The target is a bacterial HPt domain-containing protein, possibly just one domain of it. The site is a largely helical surface with adjoining loops, mixing nonpolar and charged side chains, and the binder is a nanobody.

Target sequence: MITVDKLNTFGANTAEGLARCFGNEALYLKLVATIPGEGNFDKLKDSIAAKDKKNAFEAAHALKGVLGNLSLTPIYTPVAEITELLRSETDMDYKSLLGTILEKKDELSRLCAD

Starting nanobody: QVQLVESGGGLVQAGGSLRLSCAASGRTFGNYNFGWFRQAPGKEREFVAVVRSAGGRKDYAHSVKGRFTISRDNAKNTVYLQMNSLKPEDTAVYYCAVSVEIGPGVVKNYWGQGTQVTVSS

Backbone model:
Amino acid sequence: MITVDKLNTFGANTAEGLARCFGNEALYLKLVATIPGEGNFDKLKDSIAAKDKKNAFEAAHALKGVLGNLSLTPIYTPVAEITELLRSETDMDYKSLLGTILEKKDELSRLCAD
Amino acid sequence: QVQLVESGGGLVQAGGSLRLSCAASGRTFGNYNFGWFRQAPGKEREFVAVVRSAGGRKDYAHSVKGRFTISRDNAKNTVYLQMNSLKPEDTAVYYCAVSVEIGPGVVKNYWGQGTQVTVSS
């Protein structure tokens, strides 16, 4: 079961996240638990594999918004970085940055499964 | 610096509908979340619904999912709660709340005065 303490160890800014959820811990944890199932992680992965920078940007941008709204810094930071690189259509290999994003999402997923 | 005014409460028969409104006034900031909470006599205030700034994502308490719909009109700085298929256990004072970022990493919550909803059987 996910807890505020586990999220702090993960690196989330839980004080900010709780405040964004009106100080309601149950609400914050409920919303955090929805993040591993966000479809835009798969859309981002698939779009990068297809070299579709426009759809990759849309997926990354949507992820950035929901991650920032919950102050999930370890995933937010690399998502914010890839979002800006995709916005400018930078010609580069995105696999390493994507790998970091998915690894952190999987880490959160394991915390939510406990 | 932000004031919230709820309206639309009242007395309604079970199975009926009400639409609550919450108008935000004062200085508006970029991304912020709106929520509805309620407090029945003798109970703790409980979460009802939230609409998040990011992508307009919505979430609901299990007890109201499928019957209540939260929405927002950003041009009017107003959030709504459409309540359908009302039950006597929905009777409560309903509070609107907004979560506003007032500085880097600093969030402040503002609450409305509440509006009474009474569902008679």
């Amino acid at each position: 079961m996910i807890t505020v303490d586990k999220l702090n160890t993960f690196g989330a800014n839980t004080a900010e996240g709780l405040a964004r959820c009106f100080g309601n811990e149950a609400l914050y944890l409920k919303l955090v638990a929805t993040i591993p199932g966000e479809g835009n992680f798969d859309k981002l992965k698939d779009s990068i594999a297809a070299k579709d920078k426009k759809n990759a940007f849309e997926a990354a941008h949507a992820l950035k918004g929901v991650l920032g709204n919950l102050s999930l810094t370890p995933i937010y930071t690399p998502v914010a970085e890839i979002t800006e690189l995709l916005r400018s259509e930078t010609d580069m290999d995105y696999k390493s940055l994507l790998g970091t994003i998915l690894e952190k999402k999987d880490e959160l997923s394991r915390l939510c499964a406990d | 610096q932000v004031q919230l005014v709820e309206s639309g409460g009242g007395l309604v028969q079970a199975g009926g509908s009400l639409r609550l409104s919450c108008a935000a006034s004062g200085r508006t900031f970029g991304n912020y979340n709106f929520g509805w909470f309620r407090q029945a006599p003798g109970k703790e205030r409980e979460f009802v619904a939230v609409v998040r700034s990011a992508g307009g994502r919505k979430d609901y308490a299990h007890s109201v999912k499928g019957r209540f719909t939260i929405s927002r009109d950003n041009a009017k700085n107003t959030v709504y709660l459409q309540m359908n298929s009302l039950k006597p256990e929905d009777t409560a004072v309903y509070y609107c709340a907004v979560s506003v970022e007032i500085g880097p990493g600093v969030v402040k919550n503002y609450w409305g005065q509440g509006t009474q909803v009474t569902v008679s059987s």

All structures and binding effects here are computed, not measured. Numbering is sequential along each chain rather than by an antibody scheme.

At the outset, the target's loop residue Phe22 lies among the binder's framework and CDR3 side chains. CDR3 also meets target Ala19 and Arg20, while CDR2 reaches target Lys30, Leu31, Glu38 and Asn69. Each variant is built on and compared with the working design, the best so far.

R57H, S99I and N109S together rank far worse. Binder Arg57 in CDR2 normally pairs with target Glu38, while CDR3's Ser99 and Asn109 hydrogen-bond to the backbone of target Ala19. No reliable pose emerges, so losing these polar links is only a plausible cause.

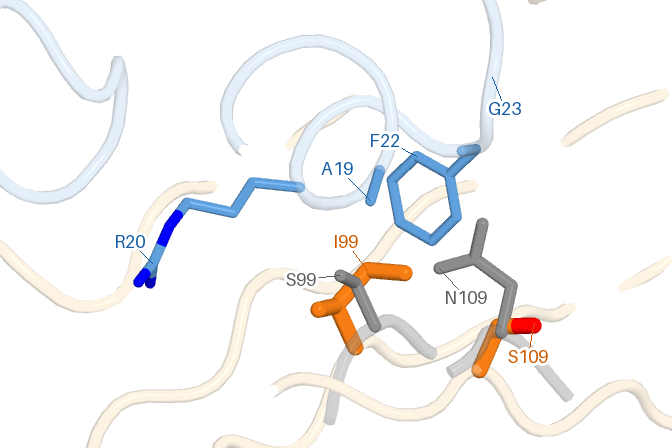
S99I and N109S near target Ala19 and Phe22, with old side chains gray, new ones orange and target residues blue. In every panel, a dashed line is a polar contact in that particular model; a bond that most other predictions lack is treated as absent in the text.

F34D, G35R and V107S are strongly disfavored by the calculation. Two CDR1 residues that graze target Phe22 become charged, and CDR3 gives up a valine resting against target Ala19 and Arg20. Charge may suit the ring's surroundings poorly, though the variant cannot be placed with confidence.

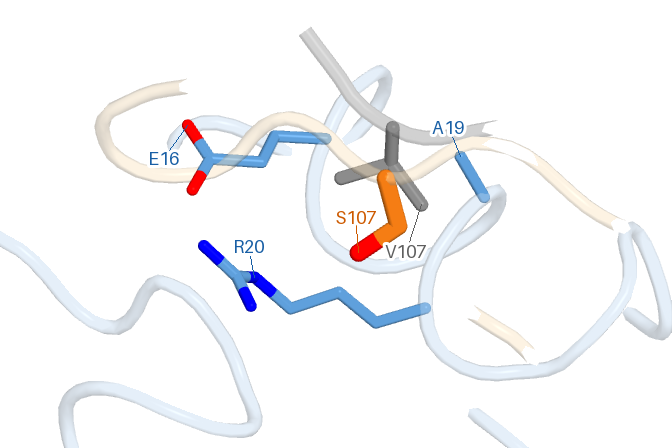
V107S laid onto the earlier pose, beside target Glu16, Ala19 and Arg20.

The combination F34Y, R52Y and S53G is predicted to be neutral and is not kept. Binder Tyr34 still only skims target Phe22. In CDR2, Tyr52 retains target Leu31 and trades Asn69 for Val66, Gly53 lacks serine's hydrogen bond to target Asn69, and Ala54 leaves target Gly65 and Val66. Those lost contacts appear replaceable.

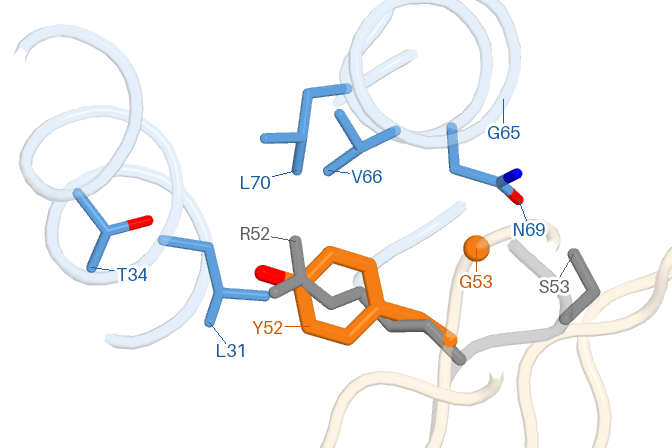
R52Y and S53G near target Leu31, Val66 and Asn69.

G35N with S53I is expected to hurt badly. Asparagine adds a side chain where binder Gly35 borders target Phe22, and isoleucine cannot reproduce the hydrogen bond from binder Ser53 to target Asn69. The previous variant tolerates losing that bond, so crowding seems likelier, but the pose is too uncertain to tell.

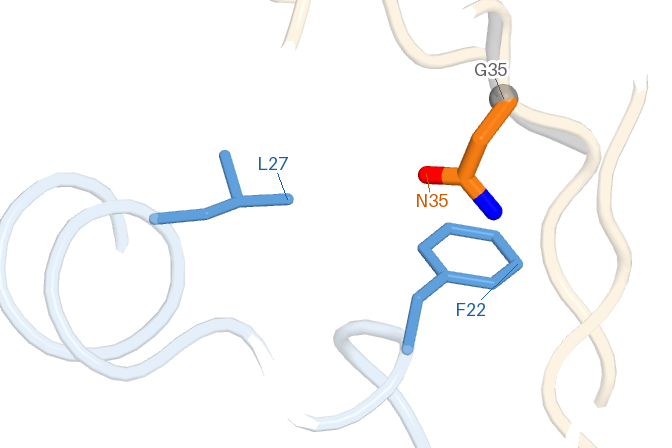
G35N laid onto the earlier pose, near target Phe22 and Leu27.

A variant carrying D59S, A97Y and S99E ranks much worse. It removes the binder's Asp59 salt bridge to target Lys30 and enlarges two small CDR3 residues beside target Phe22. The ring may run out of room, although there is no dependable pose to show it.

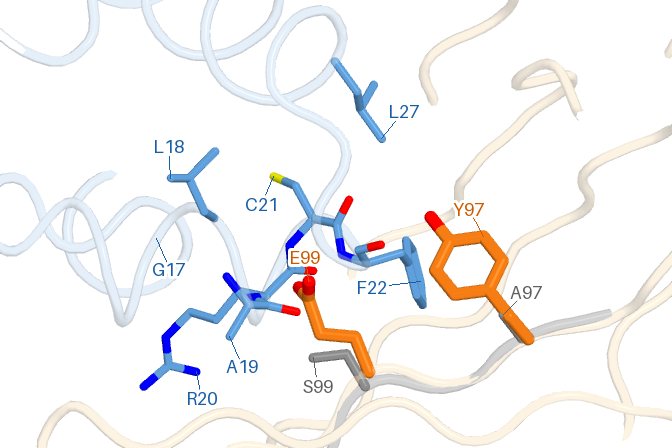
S99E and A97Y laid onto the earlier pose, around target Ala19, Arg20 and Phe22.

R52N, S99N and G105P rank worse. Binder Asn52 loses arginine's contacts with target Leu31 and Asn69, while its neighbors release target Asn69 and Val66. In CDR3, Asn99 bonds to the backbone of target Arg20 instead of Ala19, and Pro105 settles against target Glu16. These gains apparently fail to offset the CDR2 losses.

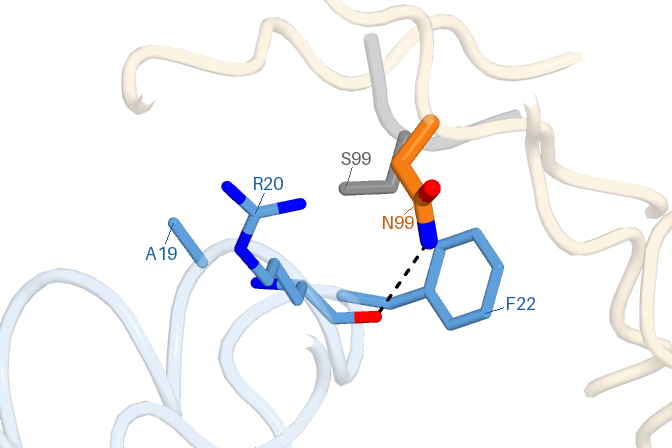
S99N beside target Ala19, Arg20 and Phe22.

Pairing D59T with N109H is predicted to be highly deleterious. Threonine lacks the charge that pairs binder Asp59 with target Lys30, and histidine puts a ring where binder Asn109 bonds to target Ala19. The new contacts cannot be established.

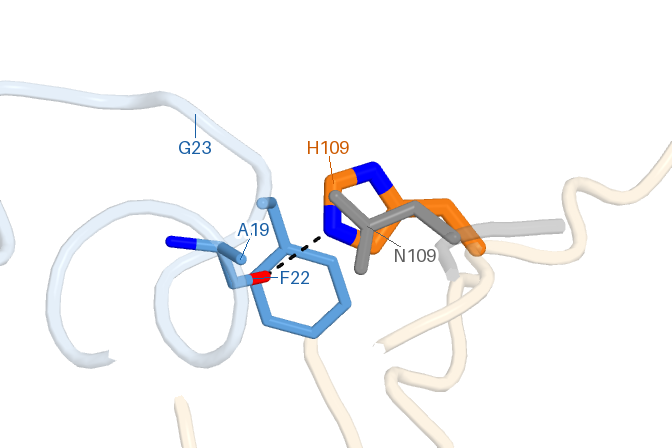
N109H near target Ala19, Phe22 and Gly23.

A97W and E101K are predicted to destabilize the complex severely. Binder Ala97 lies against target Phe22, and CDR3's Glu101 forms a salt bridge with target Arg20. With the pose unresolved, excess bulk and charge repulsion are both reasonable suspects.

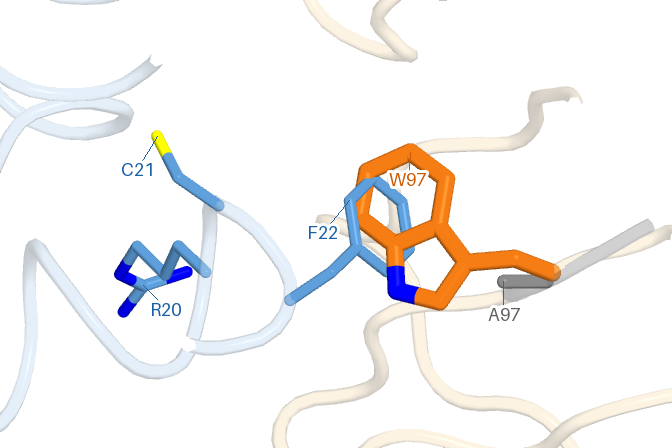
A97W laid onto the earlier pose, beside target Arg20, Cys21 and Phe22.

With R52Y and A97L, the design ranks far worse. Its placement is uncertain, but binder Tyr52 also appears in the neutral variant. Suspicion therefore leans toward the leucine replacing a small alanine beside target Phe22.

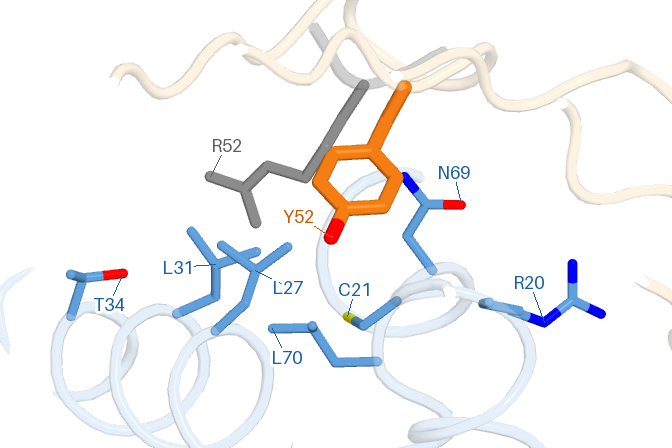
R52Y near target Leu31, Asn69 and Leu70.

R57K, A97G and N109P are heavily disfavored. Lysine preserves the charge facing target Glu38, but glycine removes the methyl group touching target Phe22, and proline cannot donate a hydrogen bond to target Ala19. No trustworthy pose is available to separate these effects.

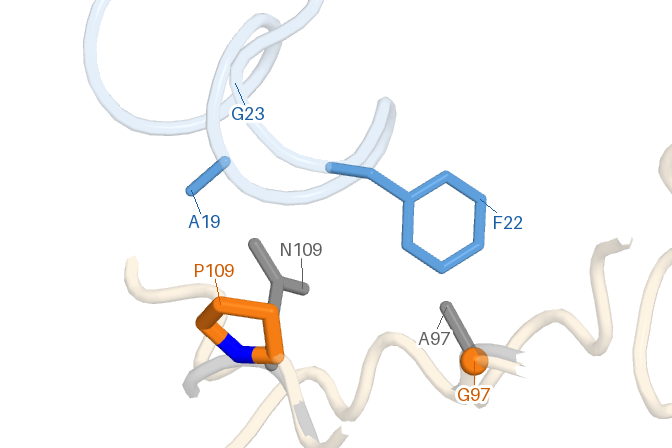
N109P and A97G laid onto the earlier pose, near target Ala19 and Phe22.

Combining S53D, S99M and N109D is expected to hurt greatly. All three original side chains make hydrogen bonds, to target Asn69 or the backbone of Ala19. Neither methionine nor charged aspartate is a donor, which may explain why no convincing pose forms.

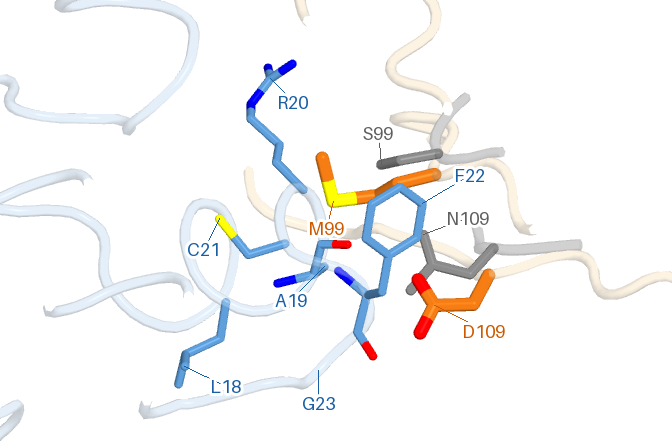
S99M and N109D laid onto the earlier pose, beside target Ala19, Arg20 and Phe22.

R52F, S53A and G55N are favored by the calculation, and all three enter the working design. Binder Phe52 keeps contact with target Leu31 and Asn69 and adds Cys21, while binder Val50 now meets target Phe22. Target Asn69 loses its hydrogen bonds to binder positions 33 and 53 but gains one from the new Asn55, and binder Ala54 leaves target Val66. An uncharged ring plausibly suits this partly nonpolar patch better than arginine, though no single edit can take the credit.

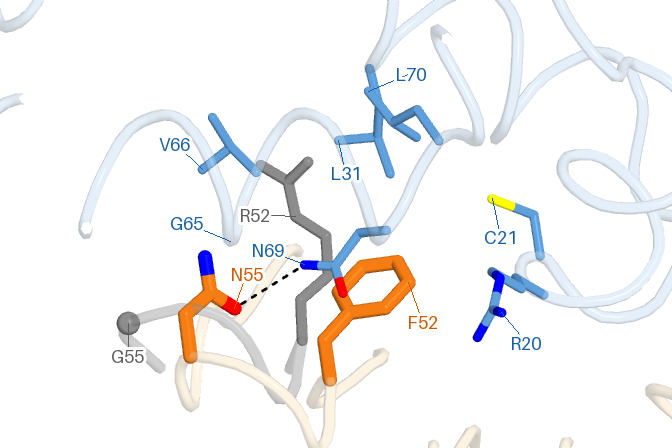
R52F and G55N near target Cys21, Leu31 and Asn69.

G35P plus N55L ranks far below this new working design. Binder Pro35 presses against target Phe22, and binder Leu55 touches target Ala62 instead of bonding to Asn69. The binder also loses the contacts of Val50 with target Phe22, Phe52 with target Cys21 and Ser99 with target Ala19, suggesting a disturbance well beyond the edits.

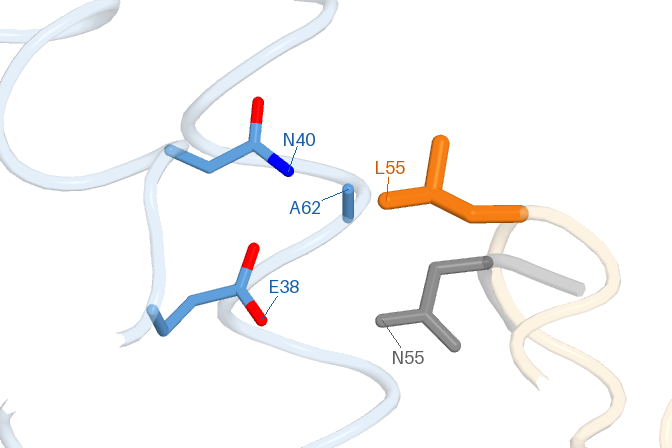
N55L near target Glu38, Asn40 and Ala62, with the old binder laid onto the new pose.

F52Y, D59E and N109D are predicted to be strongly deleterious. Binder Tyr52 swaps target Cys21 for Leu70, Glu59 preserves the salt bridge to target Lys30, and Asp109 loses the bond to target Ala19. Binder Asn55 and Arg57 also lose their polar links to target Asn69 and Glu38. Even conservative edits can together unsettle several contacts.

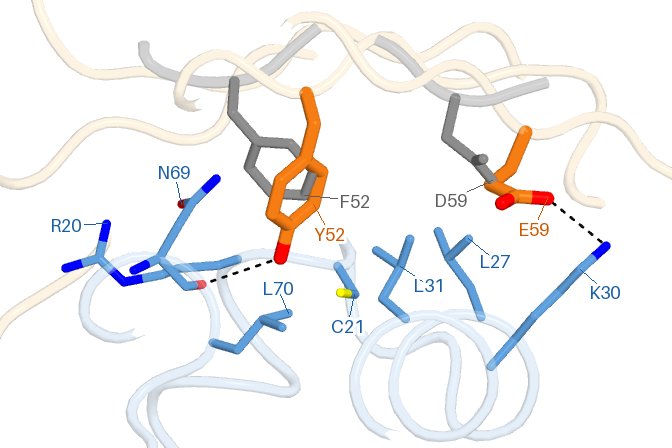
F52Y and D59E near target Cys21, Lys30, Leu31 and Leu70.

For F52L with S99I, the ranking is much worse. Binder Leu52 only brushes target Leu31, leaving most of the ring's former patch uncovered. Binder Ile99 stays against target Arg20 and Phe22 but has no hydroxyl for Ala19. The hydrogen bonds from binder Asn55 and Asn109 disappear too, so nonpolar contact alone seems insufficient.

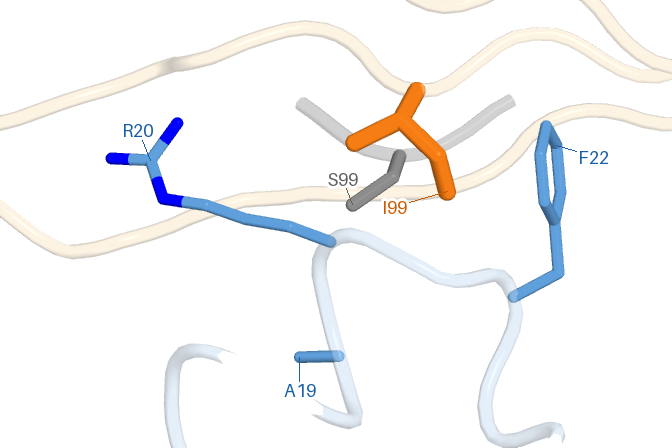
S99I beside target Ala19, Arg20 and Phe22.

G56D and V107I are predicted to be beneficial, and both join the working design. Binder Ile107 covers target Ala19 and Arg20 as valine does, and position 56 in CDR2 has no lasting target contact before or after. The larger isoleucine may fit more snugly, but the contacts do not explain the gain.

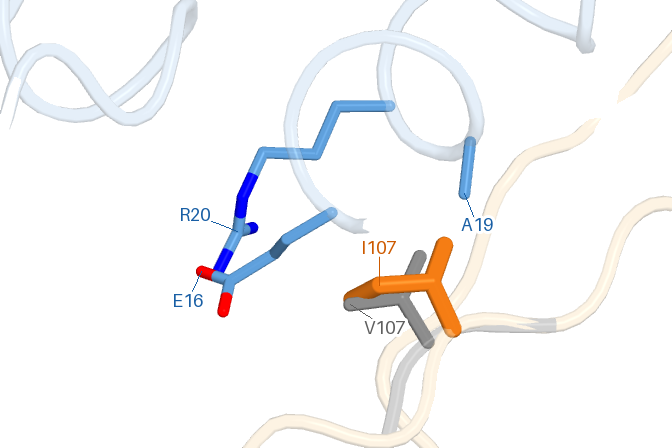
V107I near target Glu16, Ala19 and Arg20.

Together, F52W and S99E are predicted to destabilize the complex greatly. Binder Glu99 gains a salt bridge to target Arg20 but forfeits the bond to Ala19, and binder Trp52 loses target Cys21. Polar links from binder Asp59 and Tyr60 to target Lys30, and from binder Asn55 to target Asn69, also break. The larger side chains may displace their neighbors.

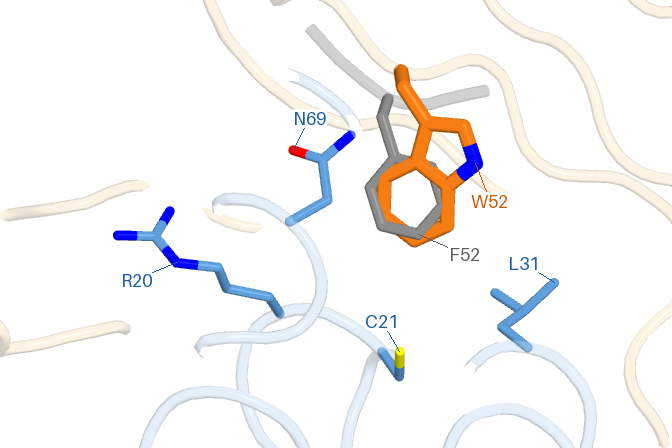
F52W beside target Cys21, Leu31 and Asn69.

D59L, S99Y and E101Y rank far worse. They remove the binder's acidic partners for target Lys30 and Arg20 and put a large ring beside target Phe22. Lost charge pairing and crowding could both contribute, but the geometry remains undetermined.

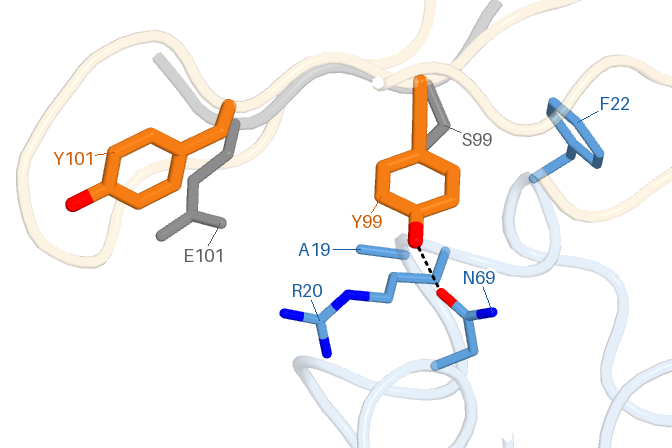
S99Y and E101Y near target Ala19, Arg20 and Phe22.

The set G35Y, F52Y and N55D is strongly disfavored. The pose shifts, with binder Tyr35 contacting target Phe22 and Leu27 and hydrogen-bonding to target Asn69 and the Arg20 backbone. Binder Tyr52 leaves target Cys21 and Leu31 for Val66, and binder Asp55 loses target Asn69. Binder Asp59's salt bridge and Ser99's hydrogen bond also go, and the new contacts apparently cannot compensate.

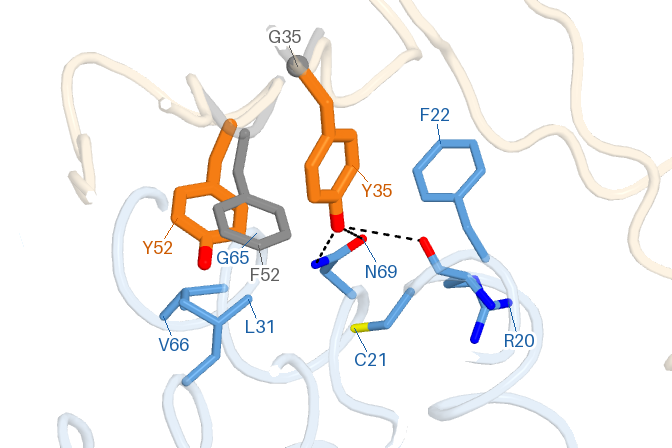
F52Y and G35Y near target Arg20, Phe22, Val66 and Asn69, with the old binder laid onto the new pose.

The best design overall carries R52F, S53A, G55N, G56D and V107I. It ranks better than the start, and its interface is predicted with confidence.

Final sequence: QVQLVESGGGLVQAGGSLRLSCAASGRTFGNYNFGWFRQAPGKEREFVAVVFAANDRKDYAHSVKGRFTISRDNAKNTVYLQMNSLKPEDTAVYYCAVSVEIGPGVIKNYWGQGTQVTVSS

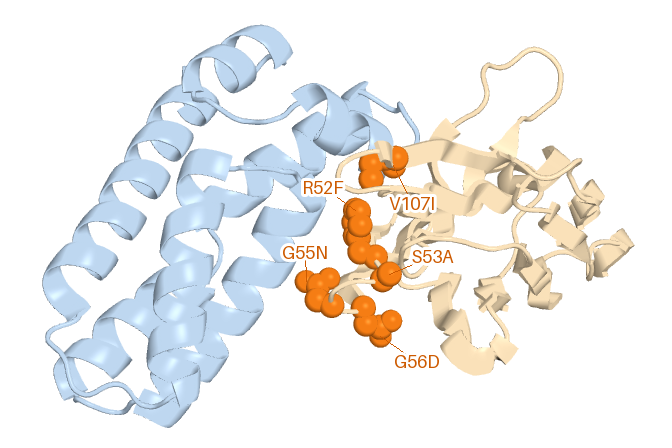
The whole final complex, with the target pale blue, the binder pale orange and side chains that differ from the start as orange spheres.

The predictions favor a binder that closely surrounds target Phe22, using aromatic Phe37 and Trp111, nonpolar Val50 and small residues at 35, 97 and 99, with binder Phe47 covering target Leu27. They favor short hydrogen-bond donors, Ser99 and Asn109, for the backbone of target Ala19, with nonpolar Ile107 alongside. Charges are best kept complementary: binder Arg57, Asp59 and Glu101 face target Glu38, Lys30 and Arg20, respectively. In CDR2, the preferred combination has Phe52 against target Cys21 and Leu31, and Asn55 bonded to target Asn69.

Because every variant combines edits, these preferences for individual positions are inferences. On that basis, the predictions argue against adding bulk around target Phe22, removing salt bridges, replacing binder Phe52 even with similar residues, and giving up the hydrogen bonds to target Ala19 in exchange for new contacts.